User: The target is polynucleotide kinase from Phyllobacteriaceae: MSGWIGVDFDRTLAVYNGWKGYNHLGEPIMPMVDRIKRWLANGVEVRIFTARWCDVENRQTLQTLMHAWLAKLDIPPLKITNEKDFDTIEIWDDIAVGVEPNTGQCRMGPTGRPLW

The starting nanobody, numbered sequentially along its chain, is: EVQLVESGGGLVQPGGSLRLSCAASGVTQEILVMGWFRQAPGKGREFVATHGRVGSISRTNYADSVKGRFTISRDNAGNSVYLQMNSLRAEDTAVYYCLFLADSLVYGFEFYVYWGQGTQVTVSS

Here is the predicted structure of the unmutated complex.
Amino acid sequence: MSGWIGVDFDRTLAVYNGWKGYNHLGEPIMPMVDRIKRWLANGVEVRIFTARWCDVENRQTLQTLMHAWLAKLDIPPLKITNEKDFDTIEIWDDIAVGVEPNTGQCRMGPTGRPLW
Amino acid sequence: EVQLVESGGGLVQPGGSLRLSCAASGVTQEILVMGWFRQAPGKGREFVATHGRVGSISRTNYADSVKGRFTISRDNAGNSVYLQMNSLRAEDTAVYYCLFLADSLVYGFEFYVYWGQGTQVTVSS
């Protein structure tokens, strides 16, 4: 399989109850963990797609922390990014709005905002 | 209270060697990862090396700029980490910081990152 699936960390892969510093990671959300494991077993590349990666000066510390977090779950070290590229095939994110291709219409996502 | 104390820095000639040590005190948690970072004047903190042990898996990583010259190790008690630095170059001049990543004792997925105060390494003729 070519291409990669991006999975957001806070509120998608790990429980998040507010910012407690860059060195704090929450409890795993097991349905998402199990999904990632199934993708990896089928040869799909998965990356952590997270706003935490915007803190350039702390990236190596964050990578160390996240790789230890993943290792406790028997998940190999995944690449961490905050950018799409031409090989991005899916993004899993609690704040994303799904759009029906070529229509501008919402397929799924957060509610309560006006649709213009 | 957890404290990390680095030692072993100093002034050395190019091509020389230094061994850095970092000792942790007050640690009651499992230490999952130990590592070294460095910061040169006017630059951000740069990864140098890590050694991690989570479950039965042990992993050692090095920055490309130090591979083959630096070796990270830890003592059998697990509360000290070392960095053997060989074939030192002027660009290795920096303050070197140790890092410990410890497992929380409460719920298993809360981690603590501890940093040392830093030790100066200067490579100069």

Expert: All structures and binding outcomes here are computed predictions, not measurements.

User: The binder's Val33 touches target Thr64, its Asp103 pairs with Lys72, and its Phe111 contacts Leu65, Trp69 and Lys72. Would Val33His + Asp103Trp + Phe111Trp raise or lower binding?

Expert: Lower it sharply, the predictions say. No reliable bound arrangement emerges, so the contacts cannot show which swap is responsible.

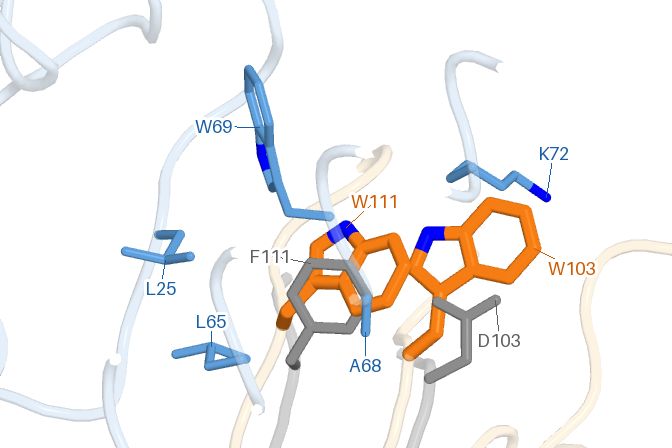
Phe111Trp + Asp103Trp near target Leu65, Trp69 and Lys72, with old side chains gray, new ones orange and target residues blue. These views use one predicted model apiece and draw its polar contacts as dashes; the text follows the consensus of the predictions, so the two can differ.

User: How does Gly55Asn + Phe109Trp + Glu110Ser stack up? Gly55 has no steady partner, Phe109 touches target Glu27, Pro28, Trp69, Lys72 and Leu73, and Glu110 touches target His24.

Expert: Ahead in predicted binding, so it becomes the reference, the design to build on. Asn55 hydrogen-bonds to target Asp74 and the Ala71 backbone, and Ser110 to His24. Trp109 adds target Gly26, while the binder's backbone gains bonds to Leu25 and Asn23. The broader ring and new polar links may all contribute.

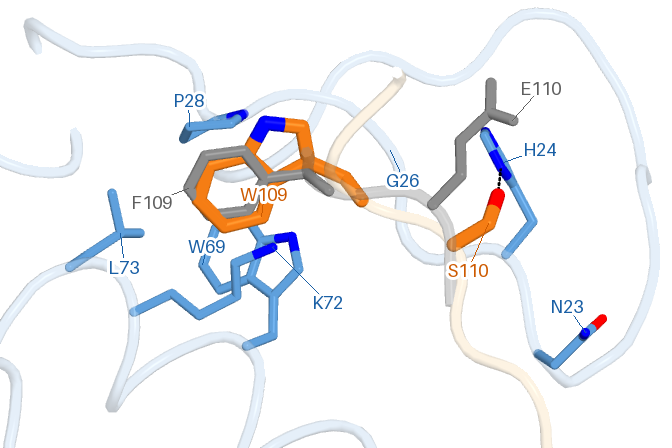
Phe109Trp + Glu110Ser near target His24, Pro28 and Trp69.

User: Would Val33Asn + Asp103Trp + Val113Ile be a gain or a loss? Val33 meets target Thr64, Asp103 pairs with Lys72, and Val113 grazes Tyr22, Asn23 and Leu65.

Expert: A predicted loss. Asn33 keeps target Thr64, Ile113 contacts Asn23, and Trp103 rests against Lys72, whose salt bridge passes to binder Glu30. Binder residues 108 to 110 lose hydrogen bonds, suggesting a less well seated CDR3 loop.

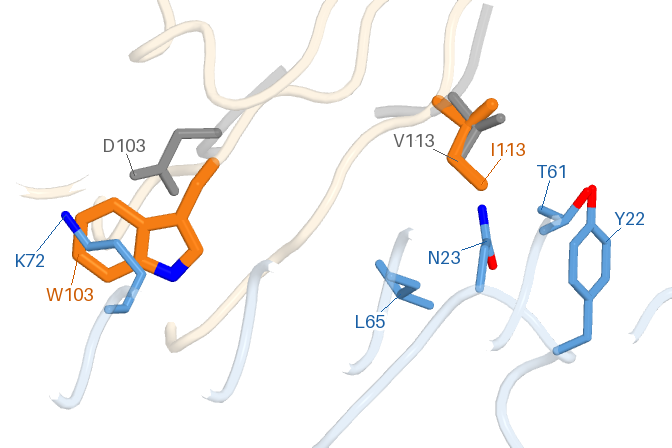
Val113Ile + Asp103Trp near target Asn23, Leu65 and Lys72.

User: Binder Leu101 lies against the target helix at Thr64 and Leu65. Estimate whether Leu101Phe improves, impairs or maintains binding.

Expert: It is predicted to impair it severely. The mutant has no convincing placement, perhaps because a rigid aromatic ring is too bulky against this helix.

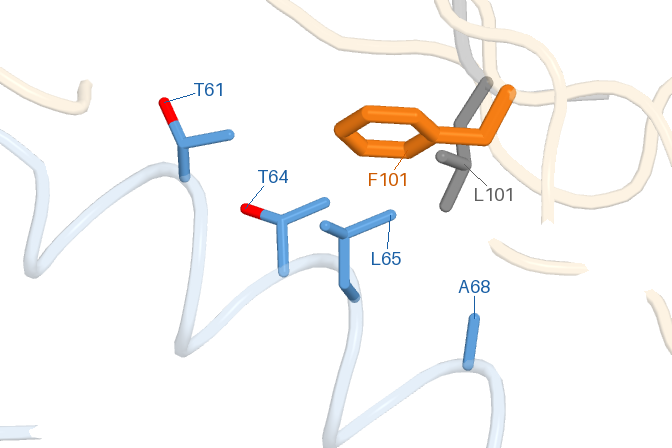
Leu101Phe near target Thr64, Leu65 and Ala68.

User: Binder Asn55 hydrogen-bonds to target Ala71 and Asp74, Gly108 to Lys72, and Ser110 to His24. Does Asn55Asp + Gly108Glu + Ser110Arg hold on as well as the reference?

Expert: Yes, about as well in the predictions, so the reference stays. Glu108 adds a salt bridge to target Lys72, and Arg110 keeps the His24 bond while touching Asn23, but Asp55 has no steady partner. Gains and losses may cancel.

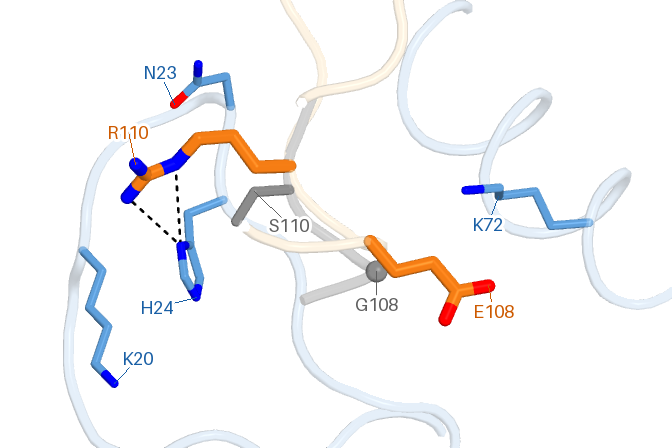
Ser110Arg + Gly108Glu near target Asn23, His24 and Lys72.

User: Leu32, in CDR1, only brushes target Ala68. Does Leu32Ala compromise binding?

Expert: No, it is a predicted improvement and the new reference. Ala32 makes no lasting contact, but binder Phe47 and Ser110 gain hydrogen bonds to target Gln60 and Leu25, and binder Leu99 reaches Thr64. Some contacts of binder Arg59 and Trp109 disappear. Trimming the side chain may let neighboring residues settle differently.

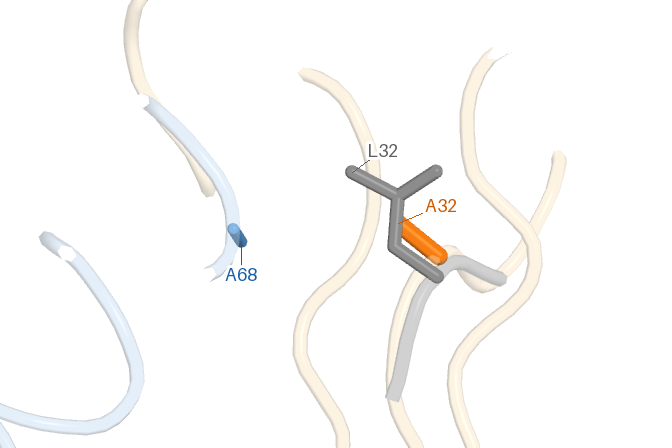
Leu32Ala near target Ala68.

User: Tyr107, in CDR3, touches target His24, Gly26 and Glu27, hydrogen-bonding to the Glu27 backbone. Would Tyr107Asn be expected to raise or lower binding?

Expert: Raise it, by prediction, and this mutant becomes the reference. Asn107 hydrogen-bonds to target His24 and the Leu25 backbone. A compact amide probably matches this loop's polar groups better than a large ring.

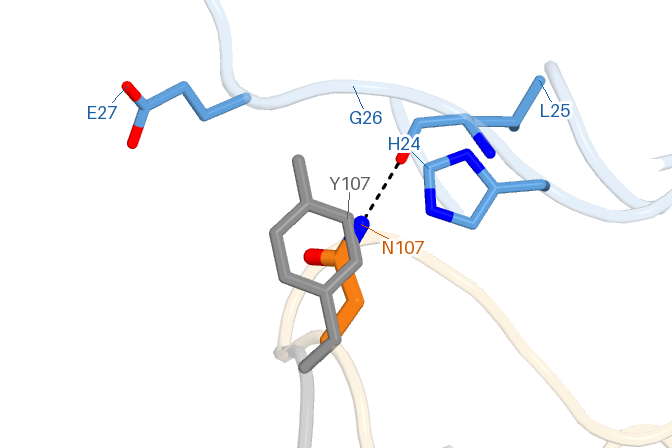
Tyr107Asn near target His24, Leu25 and Glu27.

User: Binder Val113 now contacts target Thr61 and Leu65. How does Val113Leu compare with the reference?

Expert: Far behind in predicted binding. Leu113 keeps only Thr61. Binder Ser110 and Phe111 gain contacts, but Phe47 and Asn107 lose their hydrogen bonds to the target. In this setting, the longer side chain may shift the interface.

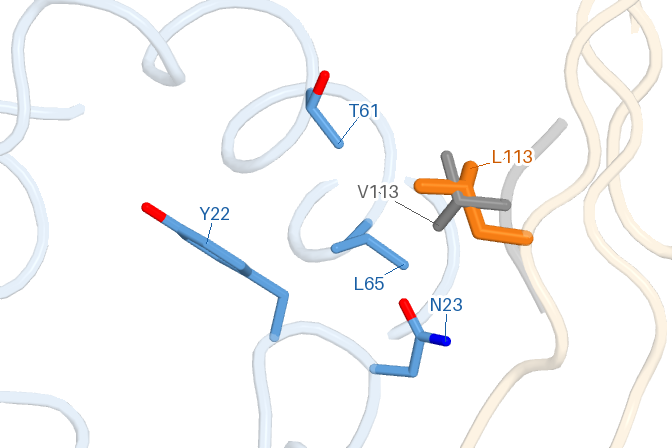
Val113Leu near target Thr61 and Leu65.

User: Binder Asn55 now bonds to the target's Lys72 backbone, Leu101 touches Thr64 and Leu65, and Trp109 spans the Pro28 and Trp69 patch. Is Asn55Leu + Leu101Ser + Trp109Tyr a gain or a loss?

Expert: A large predicted loss, with no dependable complex to inspect. Shrinking two hydrophobic contacts and removing a hydrogen-bonding group could each matter.

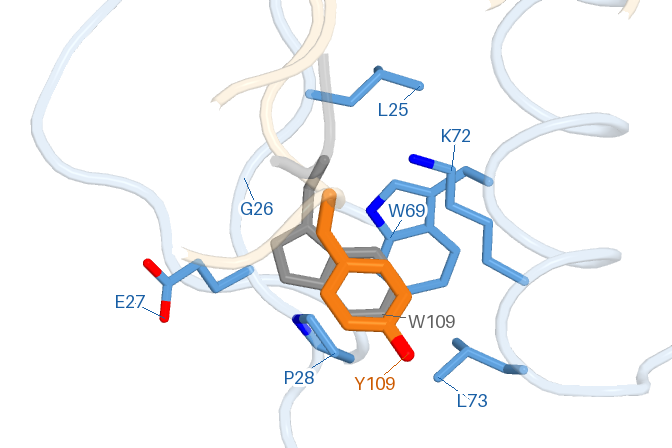
Trp109Tyr near target Pro28, Trp69 and Leu73.

User: Neither Gln29 in CDR1 nor Gly52 in CDR2 steadily touches the target. Does Gln29Thr + Gly52Leu improve, impair or maintain binding?

Expert: It improves predicted binding, and both swaps join the reference. Thr29 stays uninvolved, while Leu52 covers target Ala68 and Ala71. Binder Val33, Phe47 and Ile57 gain contacts, while Leu99, Asn107 and Val113 lose some. Leucine plausibly fills space over the small, nonpolar alanines, though neither swap is tested alone.

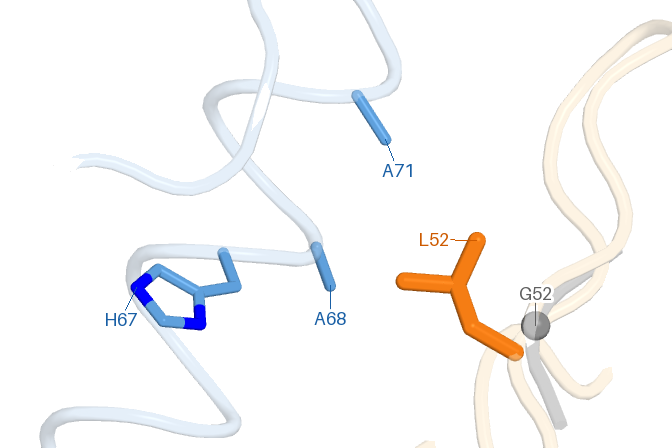
Gly52Leu near target His67, Ala68 and Ala71.

User: Binder Asp103 forms a salt bridge with target Lys72. Does Asp103Asn hold on as well?

Expert: Yes, about as well in the model, and Asp103 stays. Asn103 hydrogen-bonds to the same lysine, suggesting that a neutral polar partner is enough.

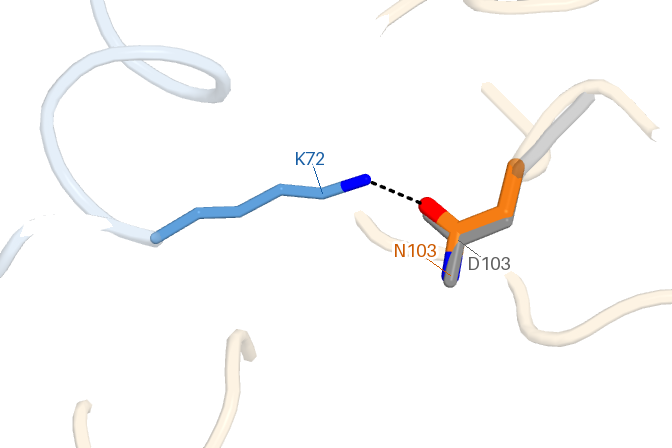
Asp103Asn near target Lys72.

User: Binder Leu101 still touches target Thr64 and Leu65. Does Leu101Val compromise binding?

Expert: No, it is predicted to roughly match the reference, which is unchanged. Val101 keeps Leu65, and binder Val113 shifts from target Asn23 to that leucine, though binder Asn107 loses a hydrogen bond. This spot seems to accept a smaller aliphatic group more readily than a ring.

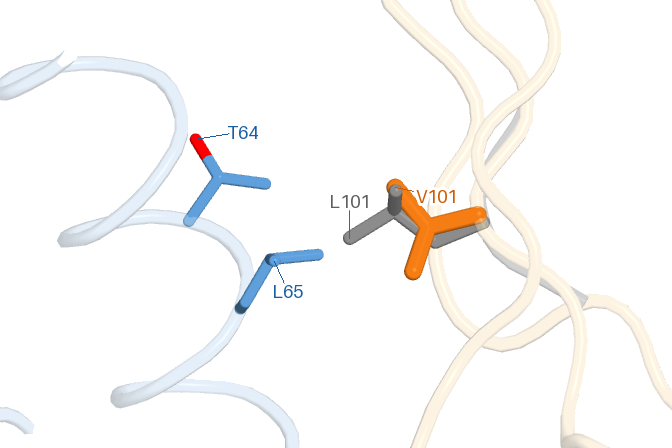
Leu101Val near target Thr64 and Leu65.

User: Binder Trp109 contacts target Glu27, Pro28, Trp69, Lys72 and Leu73. Would Trp109Met raise or lower binding?

Expert: Lower it, according to the prediction. Met109 reaches the same residues, but binder Phe111 loses a backbone bond with target Asn23. A flexible chain may brace this site between loop and helix less well than a broad ring.

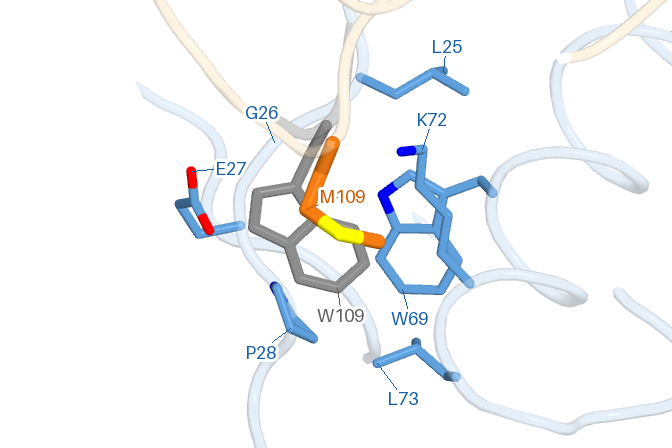
Trp109Met near target Pro28, Trp69 and Leu73.

User: Binder Val113 now rests against target Asn23. How does Val113Gly stack up?

Expert: Far behind the reference in computed binding. Gly113 only skims Asn23, and binder Phe111 loses target Trp69. Glycine may loosen CDR3 by removing side-chain support and freeing the backbone.

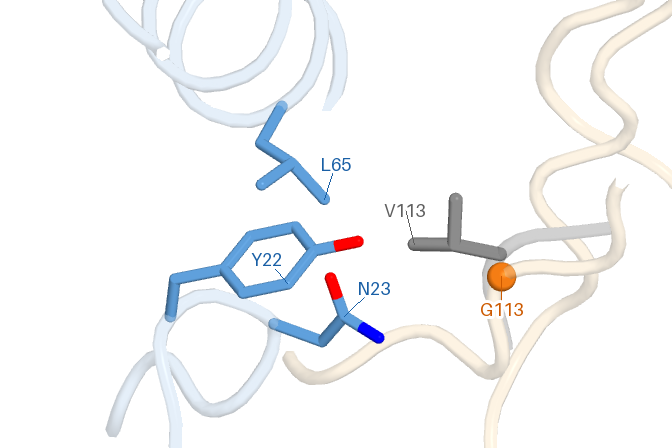
Val113Gly near target Tyr22, Asn23 and Leu65.

User: Binder Arg53 has no steady partner, Tyr112 grazes target Asn23, and Val113 rests against it. Would Arg53Ser + Tyr112Asp + Val113Leu be a gain or a loss?

Expert: Neither, by prediction, so the reference stands. Ser53 stays uninvolved, Asp112 still grazes Asn23, and Leu113 contacts target Tyr22, Asn23 and Leu65. Since Val113Leu alone fares so poorly in an earlier reference, its effect appears to depend on the surrounding sequence.

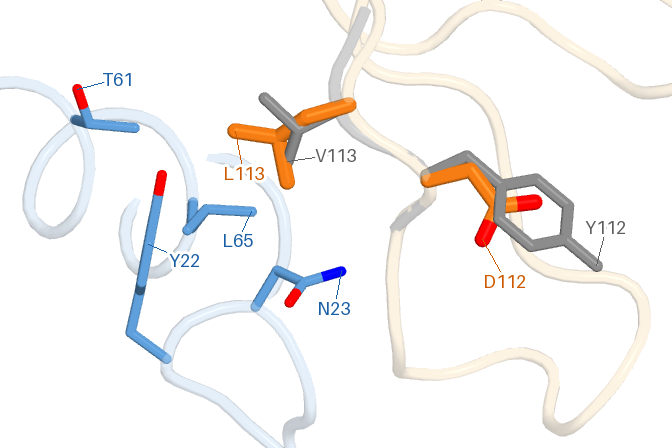
Val113Leu + Tyr112Asp near target Tyr22, Asn23 and Leu65.

User: Which design comes out best?

Expert: The one with Gln29Thr + Leu32Ala + Gly52Leu + Gly55Asn + Tyr107Asn + Phe109Trp + Glu110Ser. Its interface is confidently modelled, and its predicted binding is far better than at the start: EVQLVESGGGLVQPGGSLRLSCAASGVTTEIAVMGWFRQAPGKGREFVATHLRVNSISRTNYADSVKGRFTISRDNAGNSVYLQMNSLRAEDTAVYYCLFLADSLVNGWSFYVYWGQGTQVTVSS

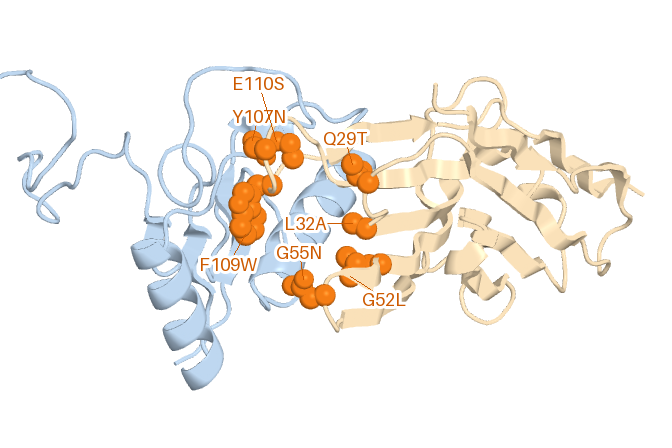
The final complex, with the target pale blue, the binder pale orange and changed side chains as orange spheres.

User: What does this target want from a binder?

Expert: The predictions favor nonpolar cover along the target helix from Gln60 to Leu73, with hydrogen bonds to the loop from Asn23 to Leu25. On the binder, aromatic Trp109 and Phe111 link both regions, Phe37 and Phe47 meet target Gln60, and aliphatic residues at 33, 52, 54, 57 and 101 line the helix. The favored design also has small polar residues at 107 and 110 and alanine at 32. Leucine or valine serves at 101, and aspartate or asparagine at 103, facing target Lys72.

They argue against phenylalanine at 101, methionine at 109 and glycine at 113, where valine is safest and leucine depends on context. Tryptophan at 103 is suspect too, though it appears only alongside other swaps.